User: The target is large ribosomal subunit protein uL14: MKAISVNPSKGIQTGSIIRCIDNTGAKKLEVIAVRGFKGIRKRHPSAGVGGVVICAVKSGDQKIKHEIVKAVVVTQKKEFLRANGVRIKFPENTAVLIQDNMEPRGKLIKGMIAKEVVERFPMIGKIASTII

The starting design is an 86-residue minibinder: LRIVKALKRKIKYLIEESKPSEEDVRRIERLADRYERDLRSGKMSLRRHRRYEREFKRLFKKAGIKWGRSMKSYFKVMHELLEEMQ

Here is the predicted structure of the unmutated complex.
Amino acid sequence: MKAISVNPSKGIQTGSIIRCIDNTGAKKLEVIAVRGFKGIRKRHPSAGVGGVVICAVKSGDQKIKHEIVKAVVVTQKKEFLRANGVRIKFPENTAVLIQDNMEPRGKLIKGMIAKEVVERFPMIGKIASTII
Amino acid sequence: LRIVKALKRKIKYLIEESKPSEEDVRRIERLADRYERDLRSGKMSLRRHRRYEREFKRLFKKAGIKWGRSMKSYFKVMHELLEEMQ
């Protein structure tokens, strides 16, 4: 049975600025909500690799700037433990945009993504250049 | 709530872009303020939230502001979040 990554350490909370690494035109995203968290007004919800967040596009192409979008966290700076016992961290927090059907909004990812993302979102894996 | 602040920023941007009448701006801003207060109360029902969406759509149409992808996404996300709270 394939082990599911158990509760990666969560380093991204509402208010965090993360980089968008797909080719949608979005550059910086502000996290405004985390999916699957009870109570939208409660304590600071957080997300890690593989998590779905709702963001406002803070910078990027004029056509996408200020949009409210869904995104998947694909890397995180905070170290987490993989099921095989390896500890891993990435140099920055990044995300890619998704549509309502959970498919990627962009066509190309420039940069690395964690393999845990591909396990949950296979379509993102198809456009990724580097899976770590 | 950051999600409501993000909505209000998007609305402000759309207003600046389309430059509707001052009366239309005031109506939209009042609705946004009422919506925020209602949401902050913690007692927003899904039914009442759908009514806000309809009112925002009506005011946008009257003001000549396009109901774009971002507005659709916001309300879809909020409906999902409110449903999860049930």

How does it sit on the target?

Model: Two helices meet the target's strands and nearby loops. On binder helix 1, Arg2, Ile3 and Ala6 surround target Ile32, Arg2 and Arg9 pair with target Glu30, and Lys10 and Tyr13 lean on target His66. On helix 4, Tyr74 and Val77 cover target Ile68 and Ile54, Glu80 and Glu84 form salt bridges to target Arg35, and Glu80 also reaches target Lys70. All structures and binding changes here are computed predictions, unconfirmed by measurement.

User: Each step mutates the best design so far, the reference. What does I3M+R69K do to affinity?

Model: It reduces predicted affinity. Binder Ile3 originally touches target Ile32, while binder Arg69 lies against the like-charged target Arg105. The variant has no reliable placement, so neither mutation can be singled out.

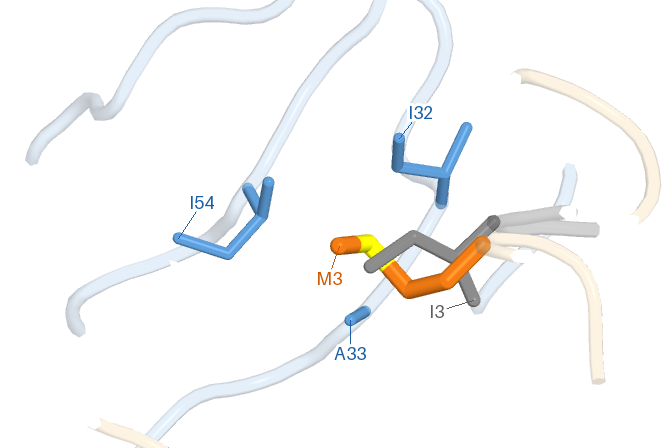
I3M beside target Ile32, Ala33 and Ile54, with the old side chain gray, the new one orange and target residues blue. These views use one predicted model apiece and draw its polar contacts as dashes; the text goes by what most predictions agree on, which may be fewer bonds.

User: Does L39V make a better or a worse binder?

Model: Neither; predicted binding stays comparable. On binder helix 2, neither leucine nor valine makes lasting contact with the target.

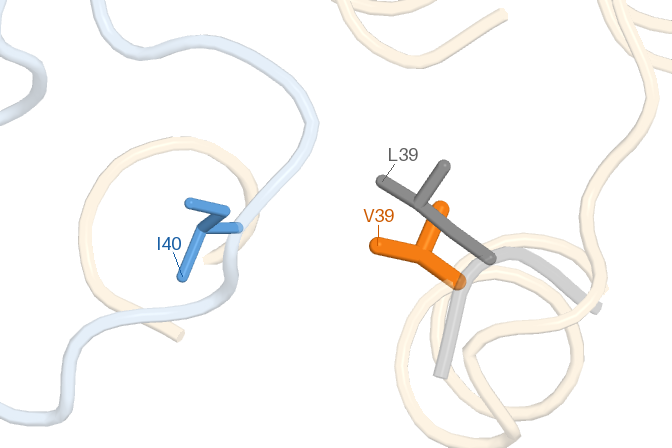
L39V with target Ile40.

User: Is L7R+K76E an improvement over the reference?

Model: No, it is a predicted step backward. Binder Leu7 grazes target Ile68, and binder Lys76 meets target Asp100. A charge beside isoleucine or an acid beside aspartate could be unfavorable, but the variant's placement is too uncertain to tell.

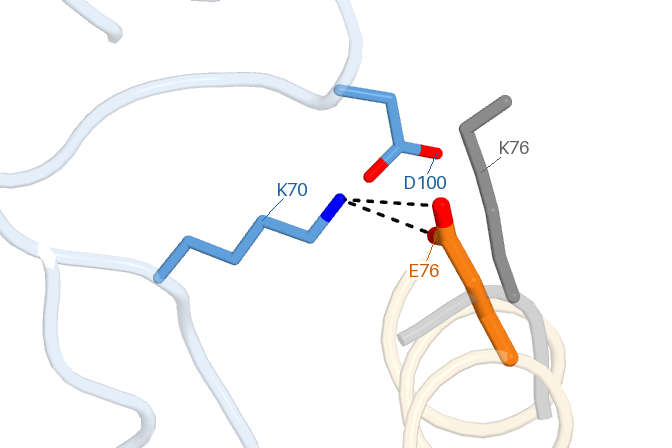
K76E near target Lys70 and Asp100.

User: Tell me if L7Y+E80N compromises binding.

Model: Yes, predicted binding is compromised, and no dependable pose emerges. Neutral asparagine cannot replace binder Glu80's salt bridges to target Arg35 and Lys70, though the bulkier tyrosine near target Ile68 could also matter.

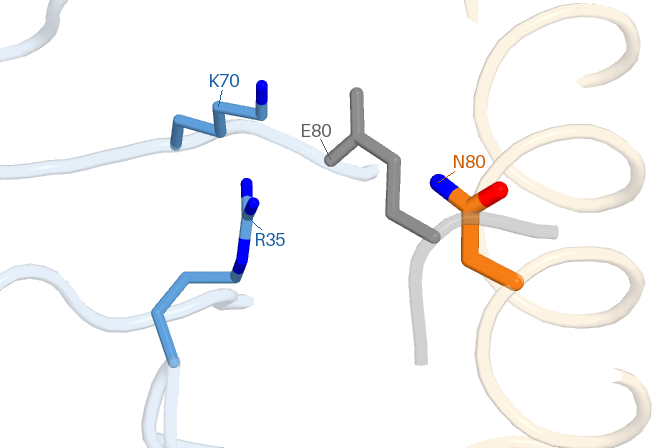
E80N with target Arg35 and Lys70.

User: Is R2P+K10I worth pursuing?

Model: Yes, it is predicted to bind far better and becomes the reference. Binder Pro2 keeps target Ile32 but gives up arginine's salt bridge to Glu30. Binder Ile10 meets target Ile68, whereas lysine met His66. On helix 4, Arg69 leaves target Arg105, and Arg69 and Ser73 gain hydrogen bonds to the target backbone at Lys63 and Ile68. Better hydrophobic packing and less repulsion may explain the pair's gain.

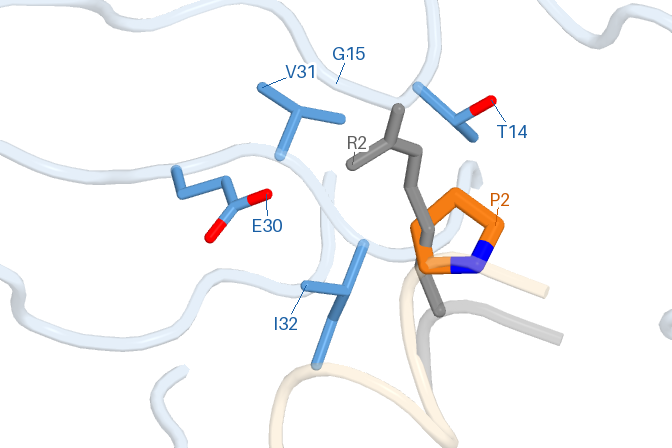
R2P near target Thr14, Glu30 and Ile32.

User: Does A6V+S73I strengthen the binder's hold?

Model: No, modelled binding gets much weaker. Binder Val6 adds target Ala56 and Ile68 to its Ile32 contact, but binder Ile73 loses serine's hydrogen bond. The pose shifts, pulling binder Pro2 and Arg69 from their partners, which suggests crowding by one or both larger side chains.

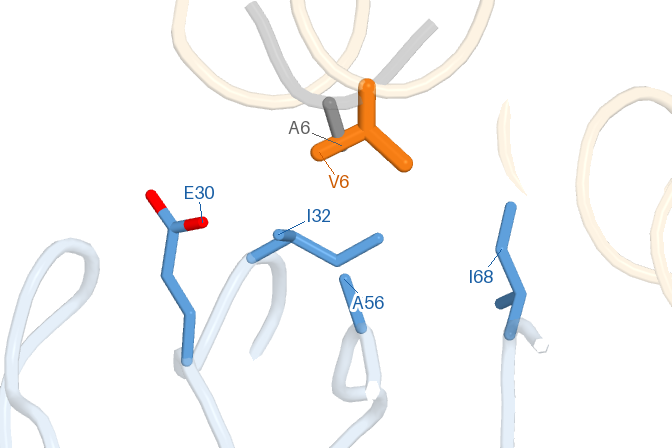
A6V among target Ile32, Ala56 and Ile68.

User: What does V77M+L81Q do to affinity?

Model: It lowers predicted affinity. Binder Met77 keeps target Ile54 and Ile68 and adds Val69 and Lys70. However, binder Gln81 only brushes target Arg35, where leucine rested, and binder Ala6 loses target Ile32. Either added bulk or added polarity could be responsible.

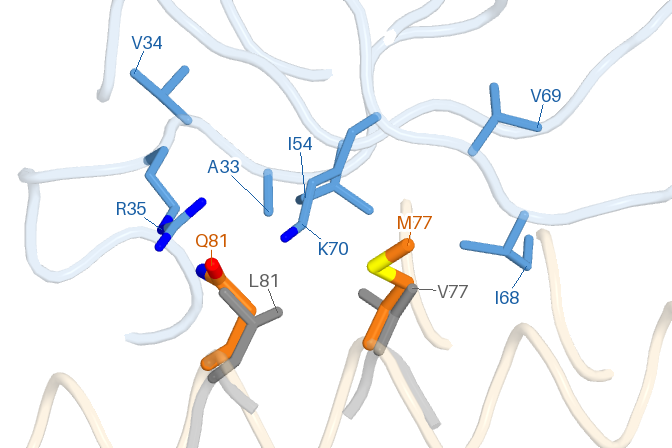
V77M+L81Q with target Arg35, Ile54, Ile68 and Lys70.

User: Does Y13W make the binder better or worse?

Model: Better, by prediction, and it is carried forward. Binder Trp13 stays against target His66 while losing tyrosine's hydrogen bond to target Gln62. The broader ring may cover the histidine better in this particular design.

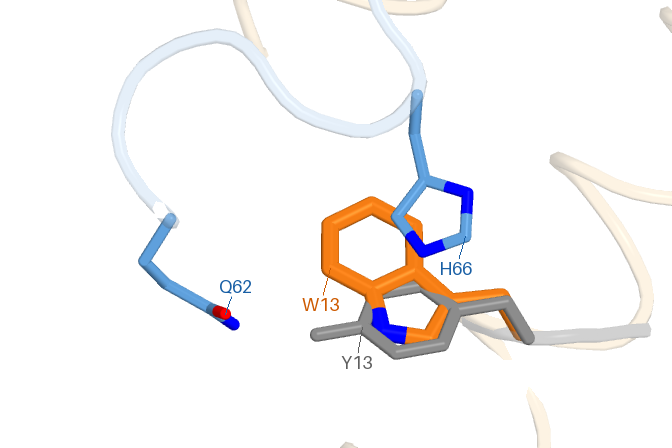
Y13W beside target Gln62 and His66.

User: Is W13Y+M85Q an improvement?

Model: No, predicted binding slips. Binder Tyr13 still touches target His66, and binder position 85 has no stable contact with either side chain. The previous step points toward the loss of tryptophan, without excluding M85Q.

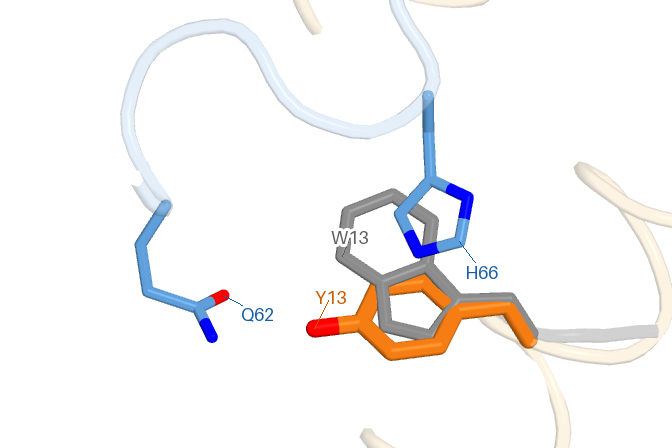
W13Y beside target Gln62 and His66.

User: Tell me whether S70P compromises binding.

Model: No, predicted binding is intact, and the reference stays. Binder Pro70 loses serine's hydrogen bond to the backbone of target His66 but still rests against that residue, so the bond seems dispensable.

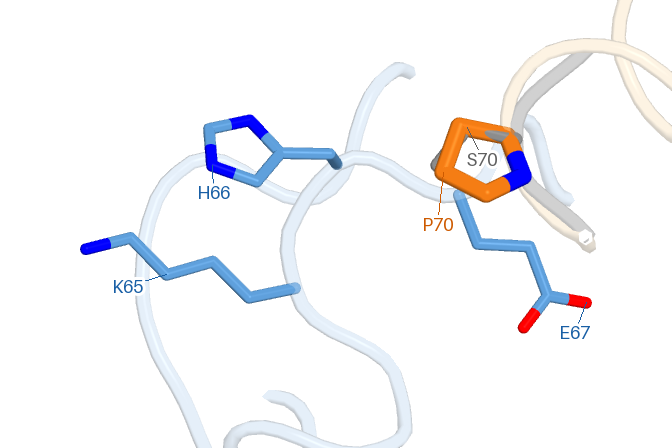
S70P with target Lys65, His66 and Glu67.

User: Is S73W worth pursuing?

Model: No, it is predicted to bind far worse, with no reliable pose. Binder Ser73 sits close enough to hydrogen-bond the backbone of target Ile68. Tryptophan removes that hydroxyl and probably cannot fit.

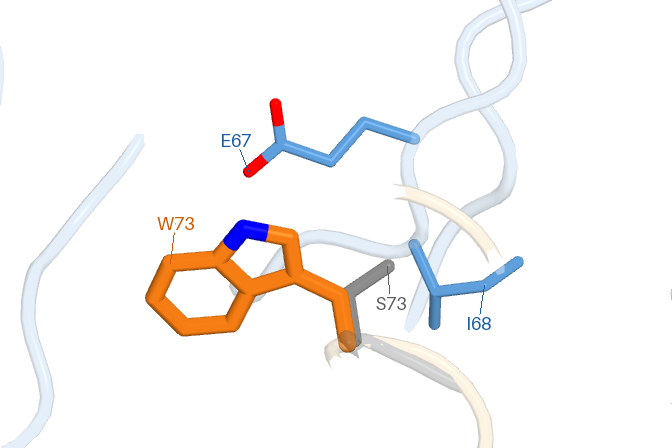
S73W laid onto the reference pose, with target Glu67 and Ile68.

User: Does R69L+S70E+E84D strengthen the hold?

Model: No, computed binding weakens greatly. Binder Leu69 loses arginine's hydrogen bond to the backbone of target Lys63. Binder Glu70 still touches target His66 but lacks serine's bond, while binder Asp84 retains the bridge to target Arg35 and adds Ile40. Losing Arg69 is a plausible cause, though it is not isolated.

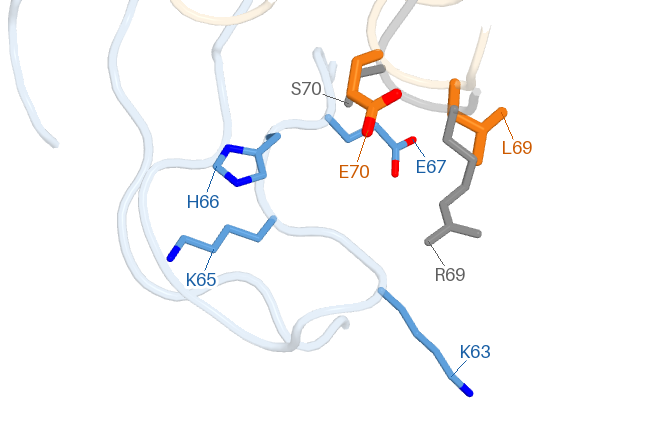
R69L+S70E near target Lys63, His66 and Glu67.

User: What does K61R+S70P+V77A do to affinity?

Model: It raises predicted affinity, and all three mutations join the reference. Binder position 61 stays off the interface, Pro70 rests on target His66, and binder Ala77 only skims target Ile54 and Ile68, which valine covered. Binder Glu80 regains its bridge to target Arg35, and binder Leu81 gains target Ala33. Since S70P alone was neutral, the smaller alanine may let helix 4 settle, but the credit remains shared.

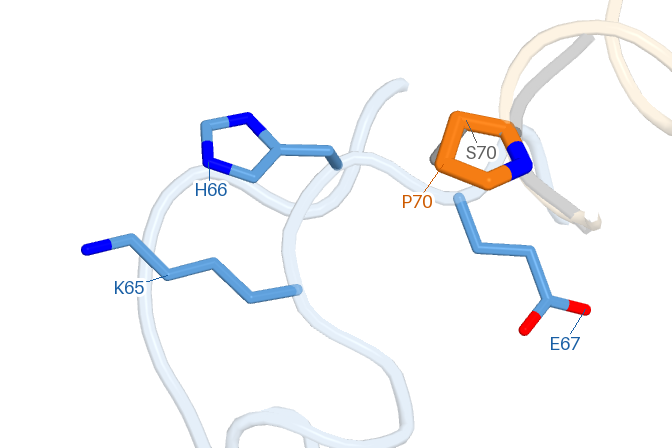
S70P beside target Lys65, His66 and Glu67.

User: Does W13Y alone make this binder better or worse?

Model: Neither; it is predicted to be comparable, so Trp13 stays. Binder Tyr13 keeps target His66 and recovers the hydrogen bond to Gln62, perhaps offsetting its smaller ring. Tryptophan's advantage apparently depends on the surrounding design.

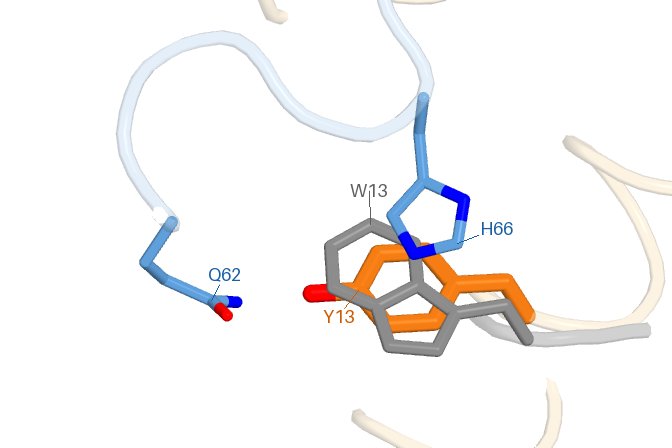
W13Y with target Gln62 and His66.

User: Is E84D an improvement over the reference?

Model: No, it is on par in the predictions and is not kept. Binder Asp84 loses glutamate's packing against target Arg35 and a backbone hydrogen bond with target Lys38, but preserves the Arg35 salt bridge. This suggests the loss with R69L+S70E+E84D stems mainly from position 69 or 70.

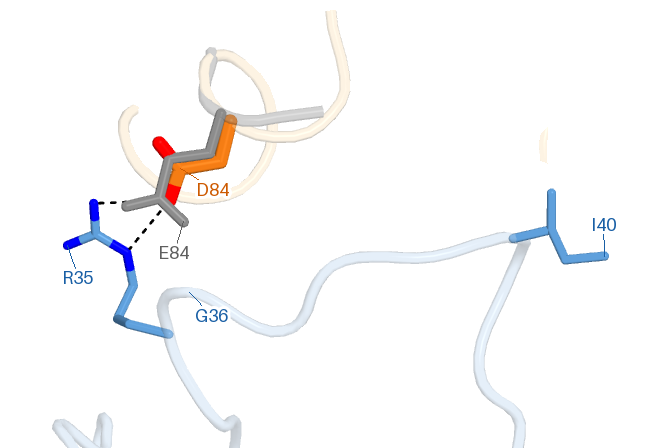
E84D near target Arg35, Gly36 and Ile40.

User: Tell me if K19G+K43R compromises binding.

Model: No, modelled binding holds, and the reference stays. Both positions lie in binder loops, without persistent target contacts before or after.

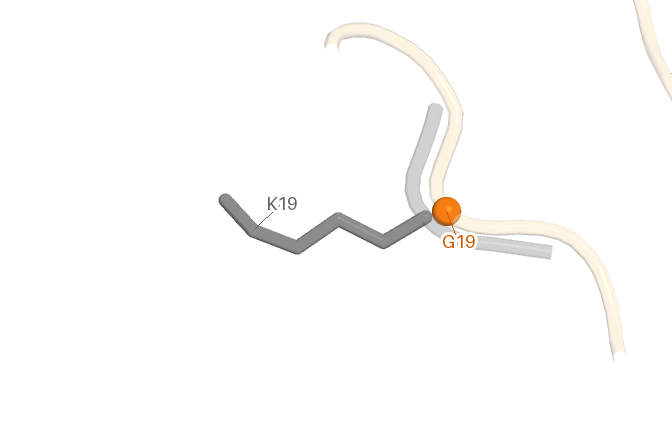
K19G, with no target residue close enough to draw.

User: Is P2S worth pursuing?

Model: Not for binding, which is predicted to be unchanged. Binder Ser2 loses target Thr14 but keeps Ile32, so proline's ring appears unnecessary, although Pro2 remains.

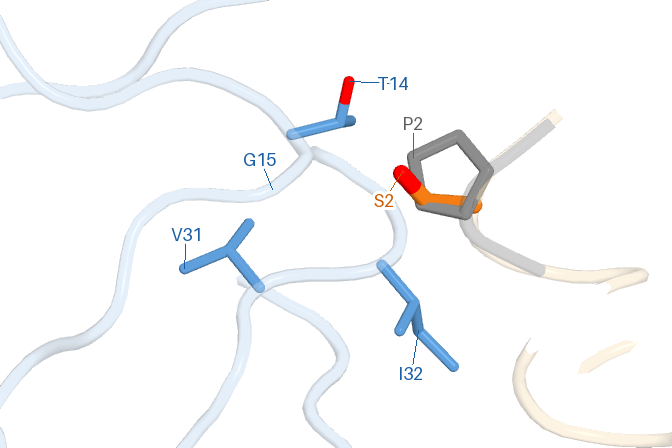
P2S near target Thr14, Gly15 and Ile32.

User: Does E80Q+L81R strengthen the hold?

Model: No, predicted binding gets far weaker. Binder Gln80 trades salt bridges with target Arg35 and Lys70 for a hydrogen bond to Lys70. Binder Arg81 keeps target Ala33 but loses Ile40 and Ile54. Added positive charge and lost hydrophobic packing likely outweigh any relief of repulsion from target Asp100.

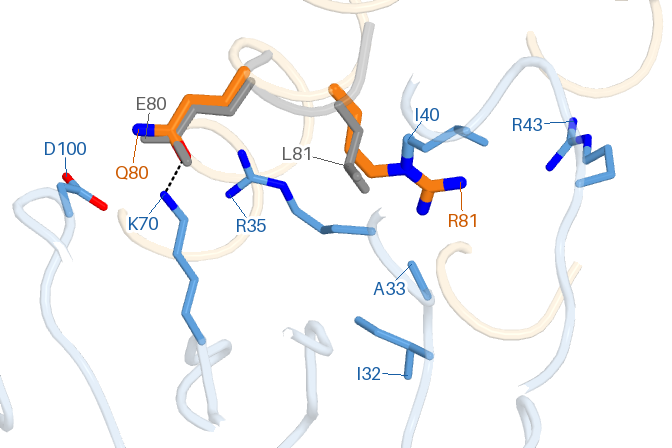
E80Q+L81R with target Ala33, Arg35, Ile40, Lys70 and Asp100.

User: What does P2Y+S73R+L81D do to affinity?

Model: It sharply reduces predicted affinity, leaving no trustworthy pose. Tyrosine adds bulk near target Thr14 and Ile32, arginine replaces the small serine bonded to target Ile68, and aspartate puts charge where leucine covered a hydrophobic patch. Any could contribute.

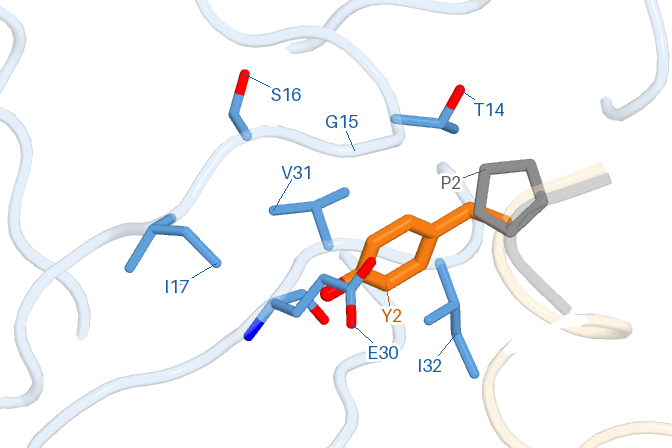
P2Y laid onto the reference pose, with target Thr14, Glu30 and Ile32.

User: Which design is best overall?

Model: The one carrying R2P+K10I+Y13W+K61R+S70P+V77A, predicted to bind far better than the start, with a confidently modelled interface.

Its sequence is: LPIVKALKRIIKWLIEESKPSEEDVRRIERLADRYERDLRSGKMSLRRHRRYEREFKRLFRKAGIKWGRPMKSYFKAMHELLEEMQ

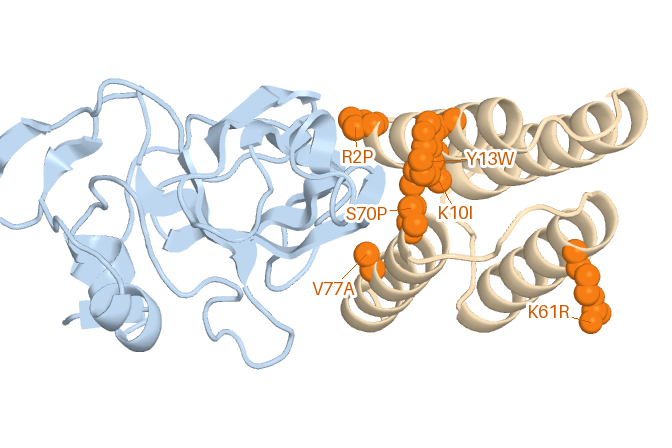
The final complex, with the target pale blue, the binder pale orange and side chains differing from the start as orange spheres.

User: What does this target want from a binder?

Model: The predictions favor a close hydrophobic fit bordered by polar contacts. On binder helix 1, Pro2, Ile3 and Ala6 cover target Ile32, with serine also acceptable at 2. Binder Arg9 pairs with target Glu30, binder Ile10 joins Tyr74 of helix 4 over target Ile68, and an aromatic ring at 13 meets target His66.

On helix 4, they favor Arg69 and a small Ser73 for hydrogen bonds to the target backbone, serine or proline at 70, and probably a small residue at 77. Binder Leu81 suits target Ala33, Ile40 and Ile54. Binder Glu80 pairs with target Arg35 and Lys70, either acid at 84 reaches Arg35, and binder Lys76 pairs with target Asp100.

The clearest thing to avoid is bulk at binder position 73. Combined mutations also argue, less directly, against larger residues at 6, 7 or 77, replacing Arg69, neutralizing Glu80, and polar or charged residues at 81.